Engineer: The target is an EVE domain-containing protein from Desulfatiglans: MMKRKPGDVILVYYQDAPAIYARIEAIEPDVKPGWCQVTLLFLSVPSQVVRWILRESYVDGEPFTMGGQAVRLEEVRAAPPATTSEGPAAENGEGRKGSARVIPFKKPT

The starting nanobody, numbered sequentially, is: QVQLVESGGGLVQAGGSLRLSCAASGRTISSYNMAWFRQAPGKEREFVAAVNIFGGTNYADSVKGRFTISRDNAKNTVFLQMNSLKPEDTAVYYCAATRTPDGLSDPSNYAYWGQGTQVTVSS

Analyst: All structures and binding outcomes here are computed predictions, not measurements.

Engineer: What does N58S in the binder's CDR2 do?

Analyst: Computed binding is about the same. Asparagine and serine both only graze target G67, so there seems little to gain or lose. The starting design remains our reference, the best so far, on which each new design is built.

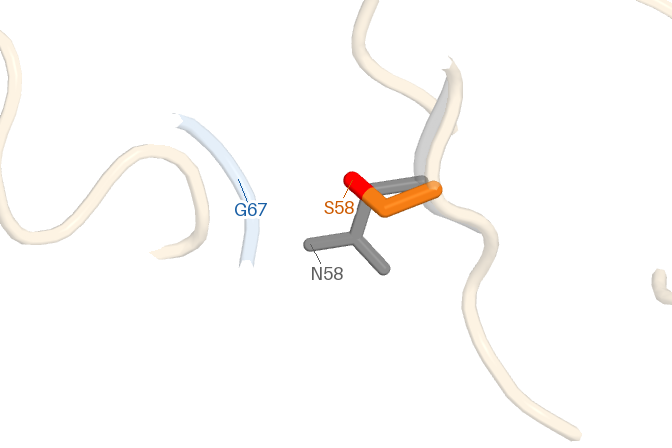
Binder N58S beside target G67, with the old side chain gray, the new one orange and the target blue. These views use one predicted model apiece and draw its polar contacts as dashes; some don't hold up in repeat predictions, and the text doesn't count them.

Engineer: And I53V, also in CDR2?

Analyst: The predicted effect is positive. Isoleucine rests against target F42 and W52, whereas valine lies against W52 and M66, and binder N33 loses its contact with that methionine. The smaller branched side chain may fit this hydrophobic patch more comfortably. I53V joins the reference.

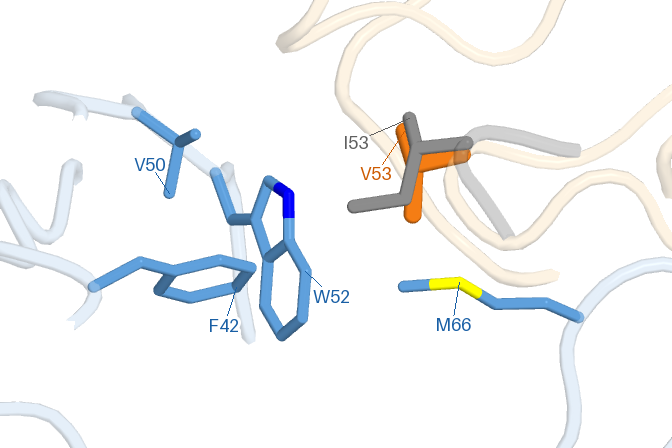
Binder I53V with target F42, V50, W52 and M66.

Engineer: What about T100W in CDR3?

Analyst: Computed binding goes up. Threonine touches only target W35, while tryptophan also reaches K32 and I53. That longer reach plausibly buries more surface, though other contacts shift too, including a new hydrogen bond from binder N58 to the backbone of target G67. T100W is carried forward.

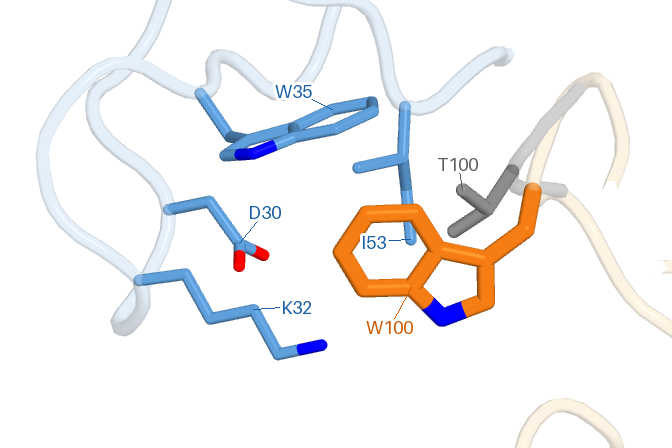
Binder T100W with target D30, K32, W35 and I53.

Engineer: How does S30P/F54A/G56H, across CDR1 and CDR2, fare?

Analyst: It is predicted to bind far worse, and no reliable complex emerges. In the reference, binder S30 and G56 hardly meet the target, but F54 nestles against target V12, Y14, W52 and M66. Losing that ring is a likely cause, although this design cannot separate the mutations.

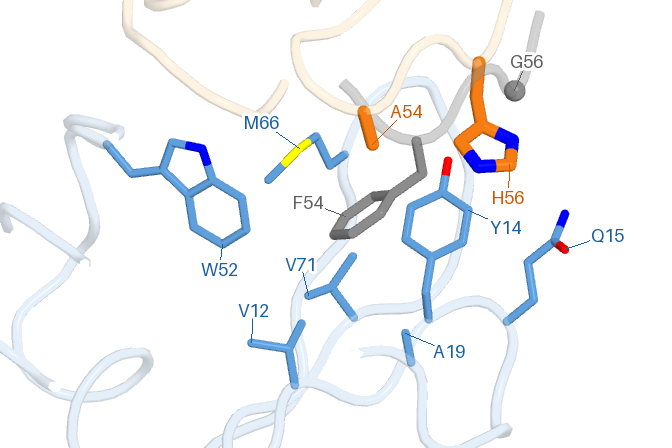
Binder F54A/G56H near target V12, Y14, W52 and M66.

Engineer: What happens with D102E in CDR3?

Analyst: Computed binding goes down. Aspartate hydrogen-bonds to target T65 and the backbone of G67 and G68. Glutamate gives up those bonds for one to target Y58, while still touching T65. The charge is unchanged, so the extra length is probably the difficulty.

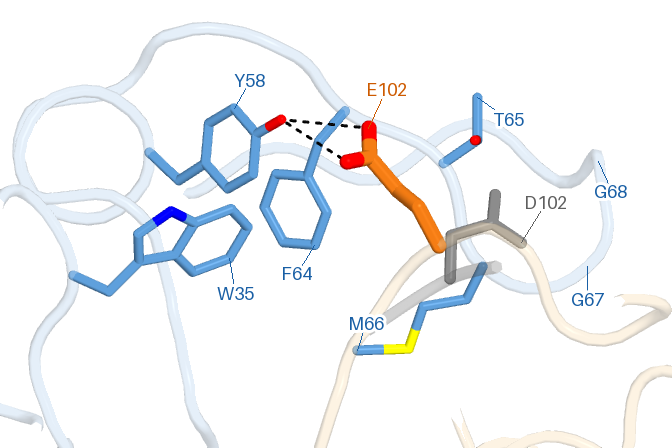
Binder D102E with target Y58, T65, G67 and G68.

Engineer: And S31D/P101Y/D102T, in CDR1 and CDR3?

Analyst: The predicted effect is strongly negative, leaving the binder's placement uncertain. In the reference, S31 touches target V50, P101 sits against target W35, L54 and F64, and D102 bonds around target T65. A new charge, a bulky ring or lost hydrogen bonds could each contribute.

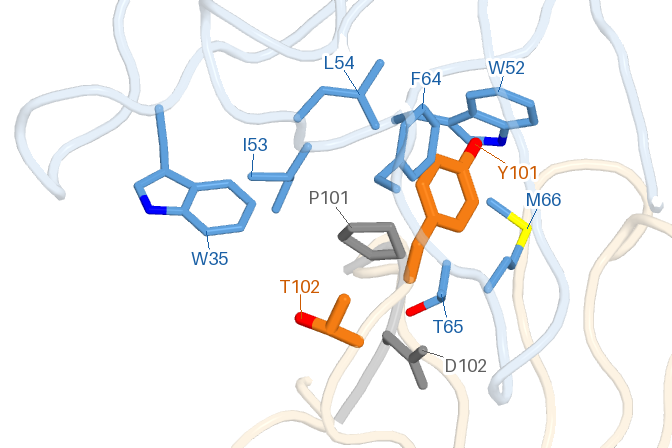
Binder P101Y/D102T overlaid on the reference pose, near target W35, L54, F64 and T65.

Engineer: What does N52D do in CDR2?

Analyst: Computed binding holds steady. Aspartate keeps the hydrogen bond to target Y14 and the contact with M66, trading a bond to the M66 backbone for packing against Y14. The similar shape seems to serve equally well, and the reference stays as it is.

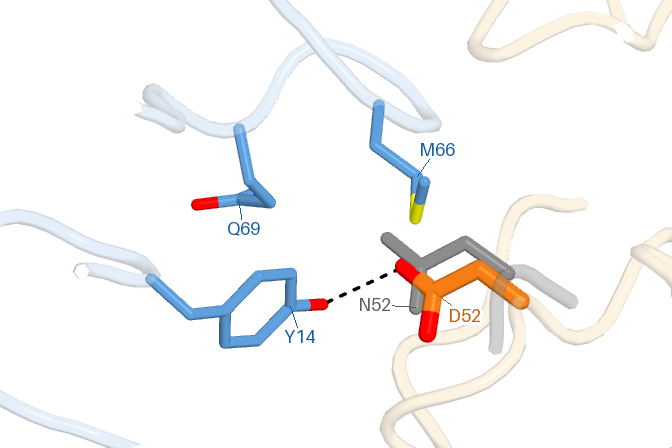
Binder N52D with target Y14, M66 and Q69.

Engineer: What about S31A in CDR1?

Analyst: The predicted effect is neutral. Serine touches target V50, whereas alanine leans on R51 and forms backbone hydrogen bonds with V49 and R51. Losses elsewhere, such as binder L104 leaving target G67, may offset this. The reference keeps serine.

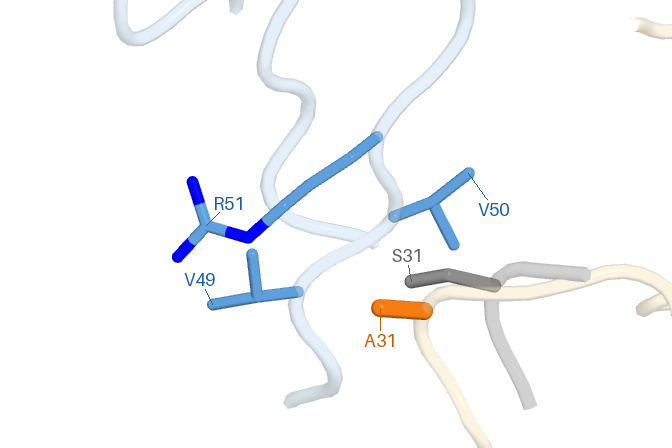
Binder S31A with target V49, V50 and R51.

Engineer: And S31K at the same position?

Analyst: Computed binding drops sharply, with no dependable pose to inspect. Serine's partner, target V50, neighbors R51, so repulsion between lysine and that arginine is one possible explanation.

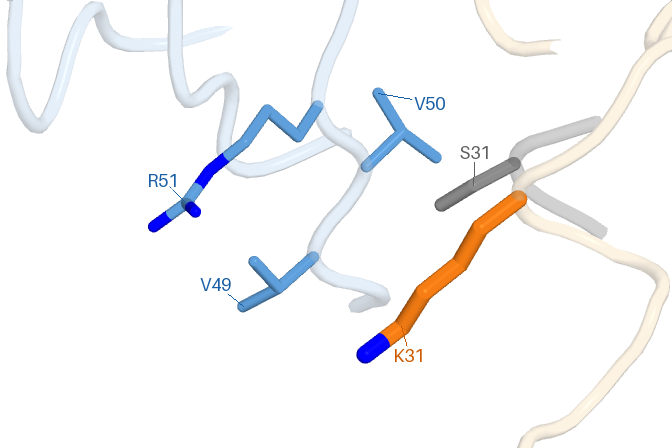
Binder S31K with target V49, V50 and R51.

Engineer: How does R99W in CDR3 turn out?

Analyst: It is predicted to bind worse. Tryptophan preserves arginine's contacts with target R51 and I53, including the backbone bond to I53, and adds Q37. These local contacts don't explain the decline. Changes elsewhere might, as binder N52 loses its bond to target M66 and binder P101 leaves target W35, but S31A tolerates those same losses.

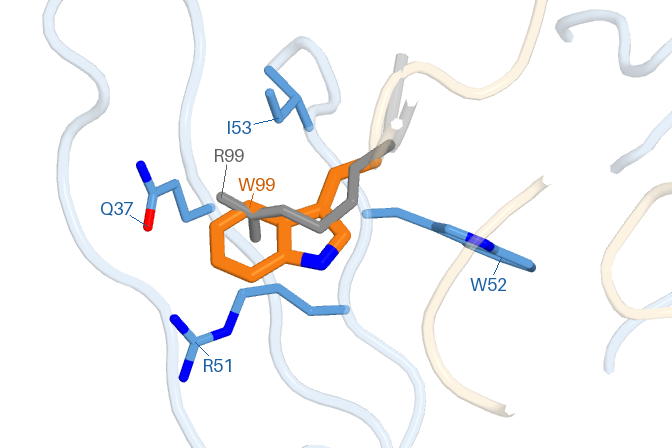
Binder R99W with target Q37, R51, W52 and I53.

Engineer: What does F54Y do in CDR2?

Analyst: The predicted effect is strongly negative, and the binder has no convincing placement. Phenylalanine sits among target V12, Y14, W52 and M66. Tyrosine adds only a hydroxyl, which suggests this largely nonpolar pocket lacks either room or a hydrogen-bond partner for it.

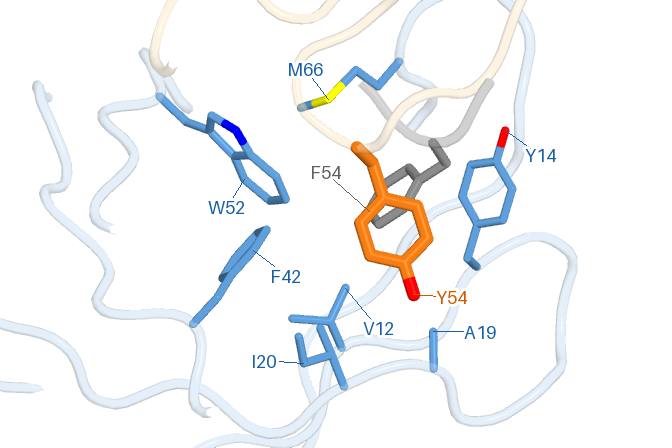
Binder F54Y with target V12, Y14, W52 and M66.

Engineer: And N33S/N52A/V53I, across CDR1 and CDR2?

Analyst: This design is predicted to bind far worse, without a trustworthy pose. All three original residues touch target M66, and binder N52 also hydrogen-bonds to target Y14. Alanine cannot make that side-chain bond, and V53I reverses an earlier gain, but each mutation's share is unknown.

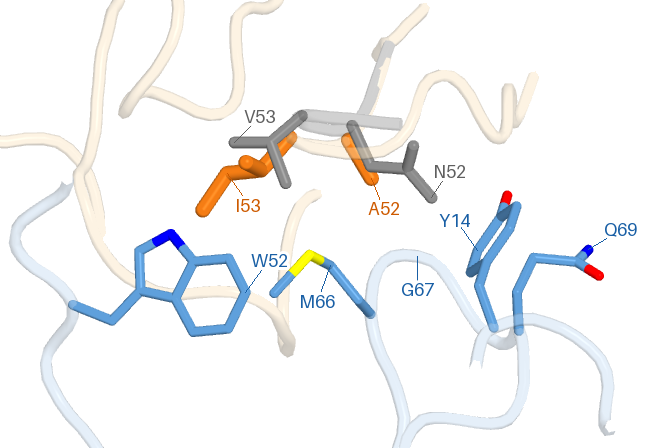
Binder N52A/V53I overlaid on the reference pose, near target Y14, W52 and M66.

Engineer: How does N52D/W100R/P101V, across CDR2 and CDR3, fare?

Analyst: Computed binding goes up. Binder D52 keeps the bond to target Y14. Arginine at 100 gives up target W35 but still lies along K32 and I53, and forms a salt bridge with D30 despite the nearby positive K32.

Valine at 101 also leaves target W35, keeps L54 and F64, and adds W52, Y58 and M66. Unlike proline, it has a backbone NH, and a backbone hydrogen bond with target I53 appears. N52D alone is neutral, which points toward the CDR3 pair, though neither is isolated. All three mutations enter the reference.

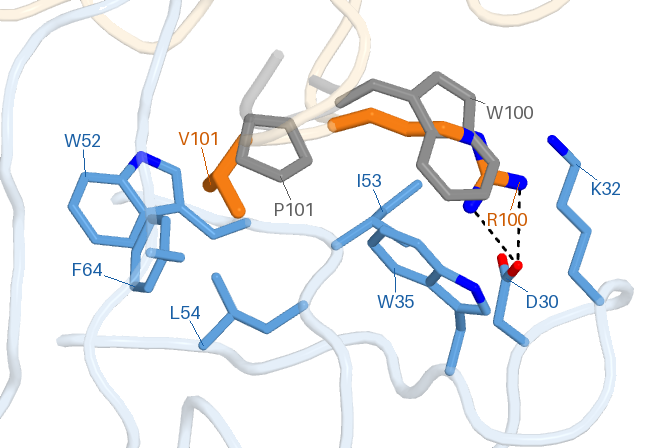
Binder W100R/P101V with target D30, K32, W52, I53, L54 and F64.

Engineer: What about R99N/V101P/D102H, all in CDR3?

Analyst: Computed binding falls steeply. Asparagine at 99 bonds to the backbone of target R51 but loses arginine's packing, and both 99 and 101 lose their backbone bonds to target I53. Proline covers less of the hydrophobic patch, and histidine at 102 touches target W35 instead of Y58. Disrupted pairing with the target strand is a plausible cause, though no single mutation can be blamed.

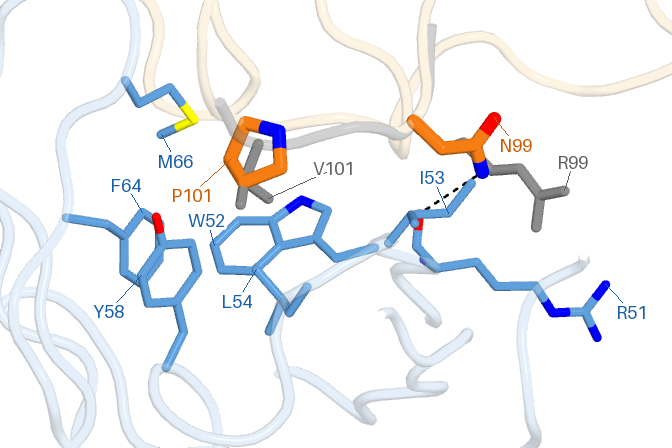
Binder R99N/V101P with target R51, I53, L54, F64 and M66.

Engineer: What happens with F54L in CDR2?

Analyst: The predicted effect is negative. Phenylalanine now contacts target V12, Y14, I20, F42, W52 and M66, while leucine retains only Y14. Being hydrophobic is apparently not enough, and the broad, flat ring seems to fill this pocket better.

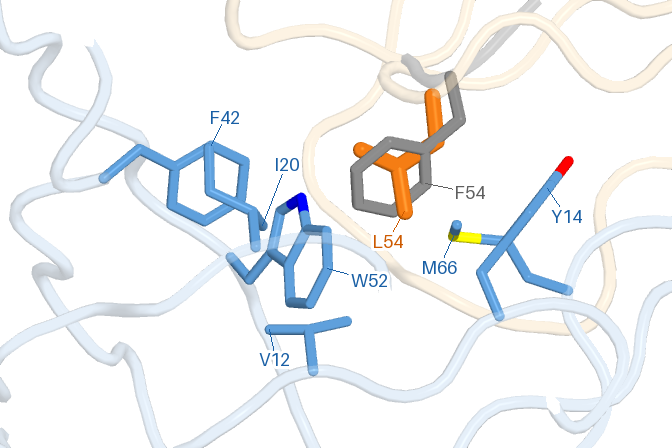
Binder F54L with target V12, Y14, I20, F42, W52 and M66.

Engineer: And S31W in CDR1?

Analyst: Computed binding is essentially unchanged. Tryptophan keeps target V50 and adds F42, Q48 and W52, with hydrogen bonds to the latter two. Meanwhile binder F54 loses target F42, so the gain may partly be an exchange. S31 stays in the reference.

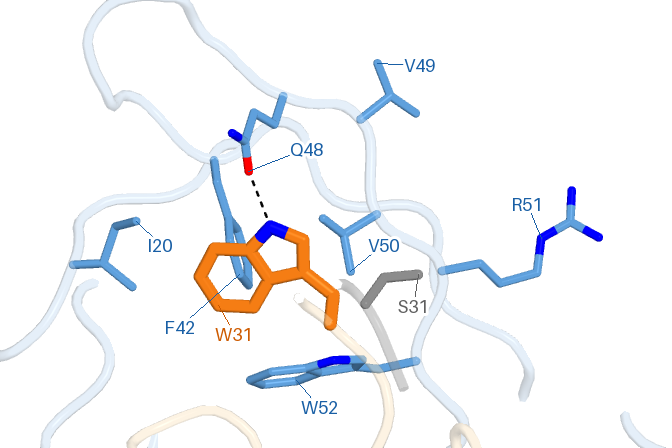
Binder S31W with target F42, Q48, V50 and W52.

Engineer: What does T57D do in CDR2?

Analyst: It is predicted to bind about as well as the reference, which keeps threonine. Both residues hydrogen-bond to target Q69 through their backbone, which probably explains why the side chain matters little.

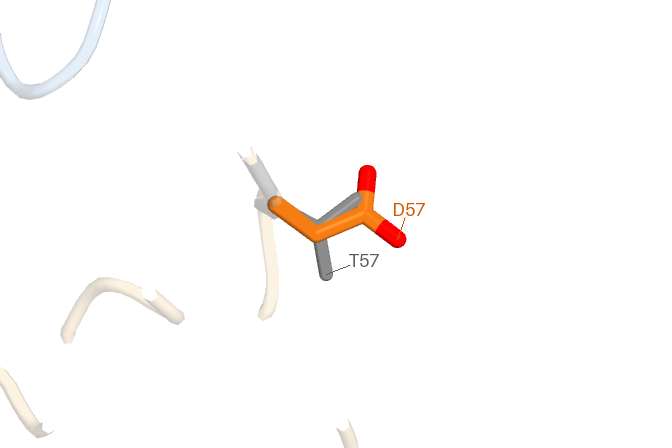
A close-up of binder T57D.

Engineer: And its neighbor, N58D?

Analyst: The predicted effect is neutral. Asparagine and aspartate both rest against target G67, and the added charge finds no apparent partner. The reference is unchanged.

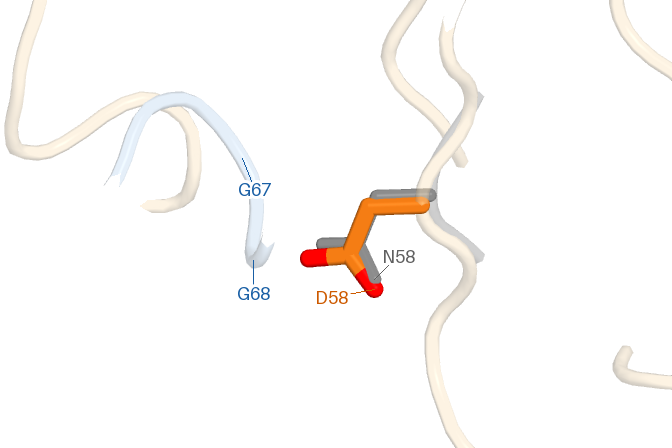
Binder N58D with target G67 and G68.

Engineer: Which design is best overall?

Analyst: The one carrying N52D/I53V/T100R/P101V, which is predicted to bind far better than the start and has a confidently modelled interface: QVQLVESGGGLVQAGGSLRLSCAASGRTISSYNMAWFRQAPGKEREFVAAVDVFGGTNYADSVKGRFTISRDNAKNTVFLQMNSLKPEDTAVYYCAATRRVDGLSDPSNYAYWGQGTQVTVSS

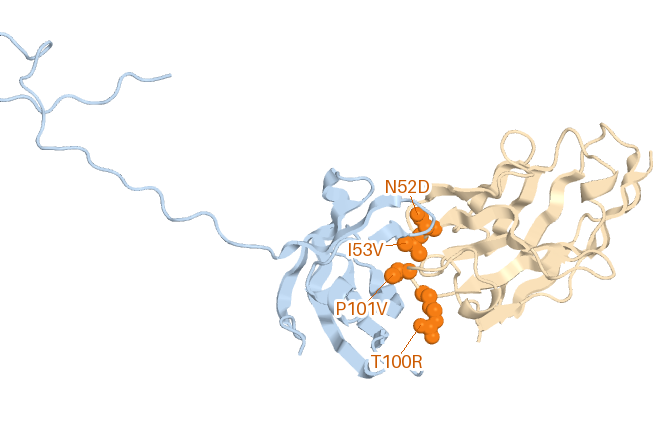
The whole complex, with the target pale blue, the binder pale orange and the N52D/I53V/T100R/P101V side chains as orange spheres.

Engineer: What does this target want from a binder?

Analyst: In CDR2, the predictions favor phenylalanine at 54 for the pocket around target Y14, W52 and M66, a compact valine at 53, and aspartate or asparagine at 52 to hydrogen-bond with target Y14.

In CDR3, they favor R99 and V101 pairing with the backbone of target I53, with the valine covering the adjacent hydrophobic patch. Position 100 suits a long side chain reaching target K32 and I53, and arginine there also meets target D30. At 102, aspartate is preferred to glutamate.

They disfavor tyrosine or leucine at binder position 54, tryptophan at 99 and lysine at 31. Alanine or tryptophan at 31 and the small polar replacements at 57 and 58 leave computed binding level, so extra contacts alone are no assurance of a better design.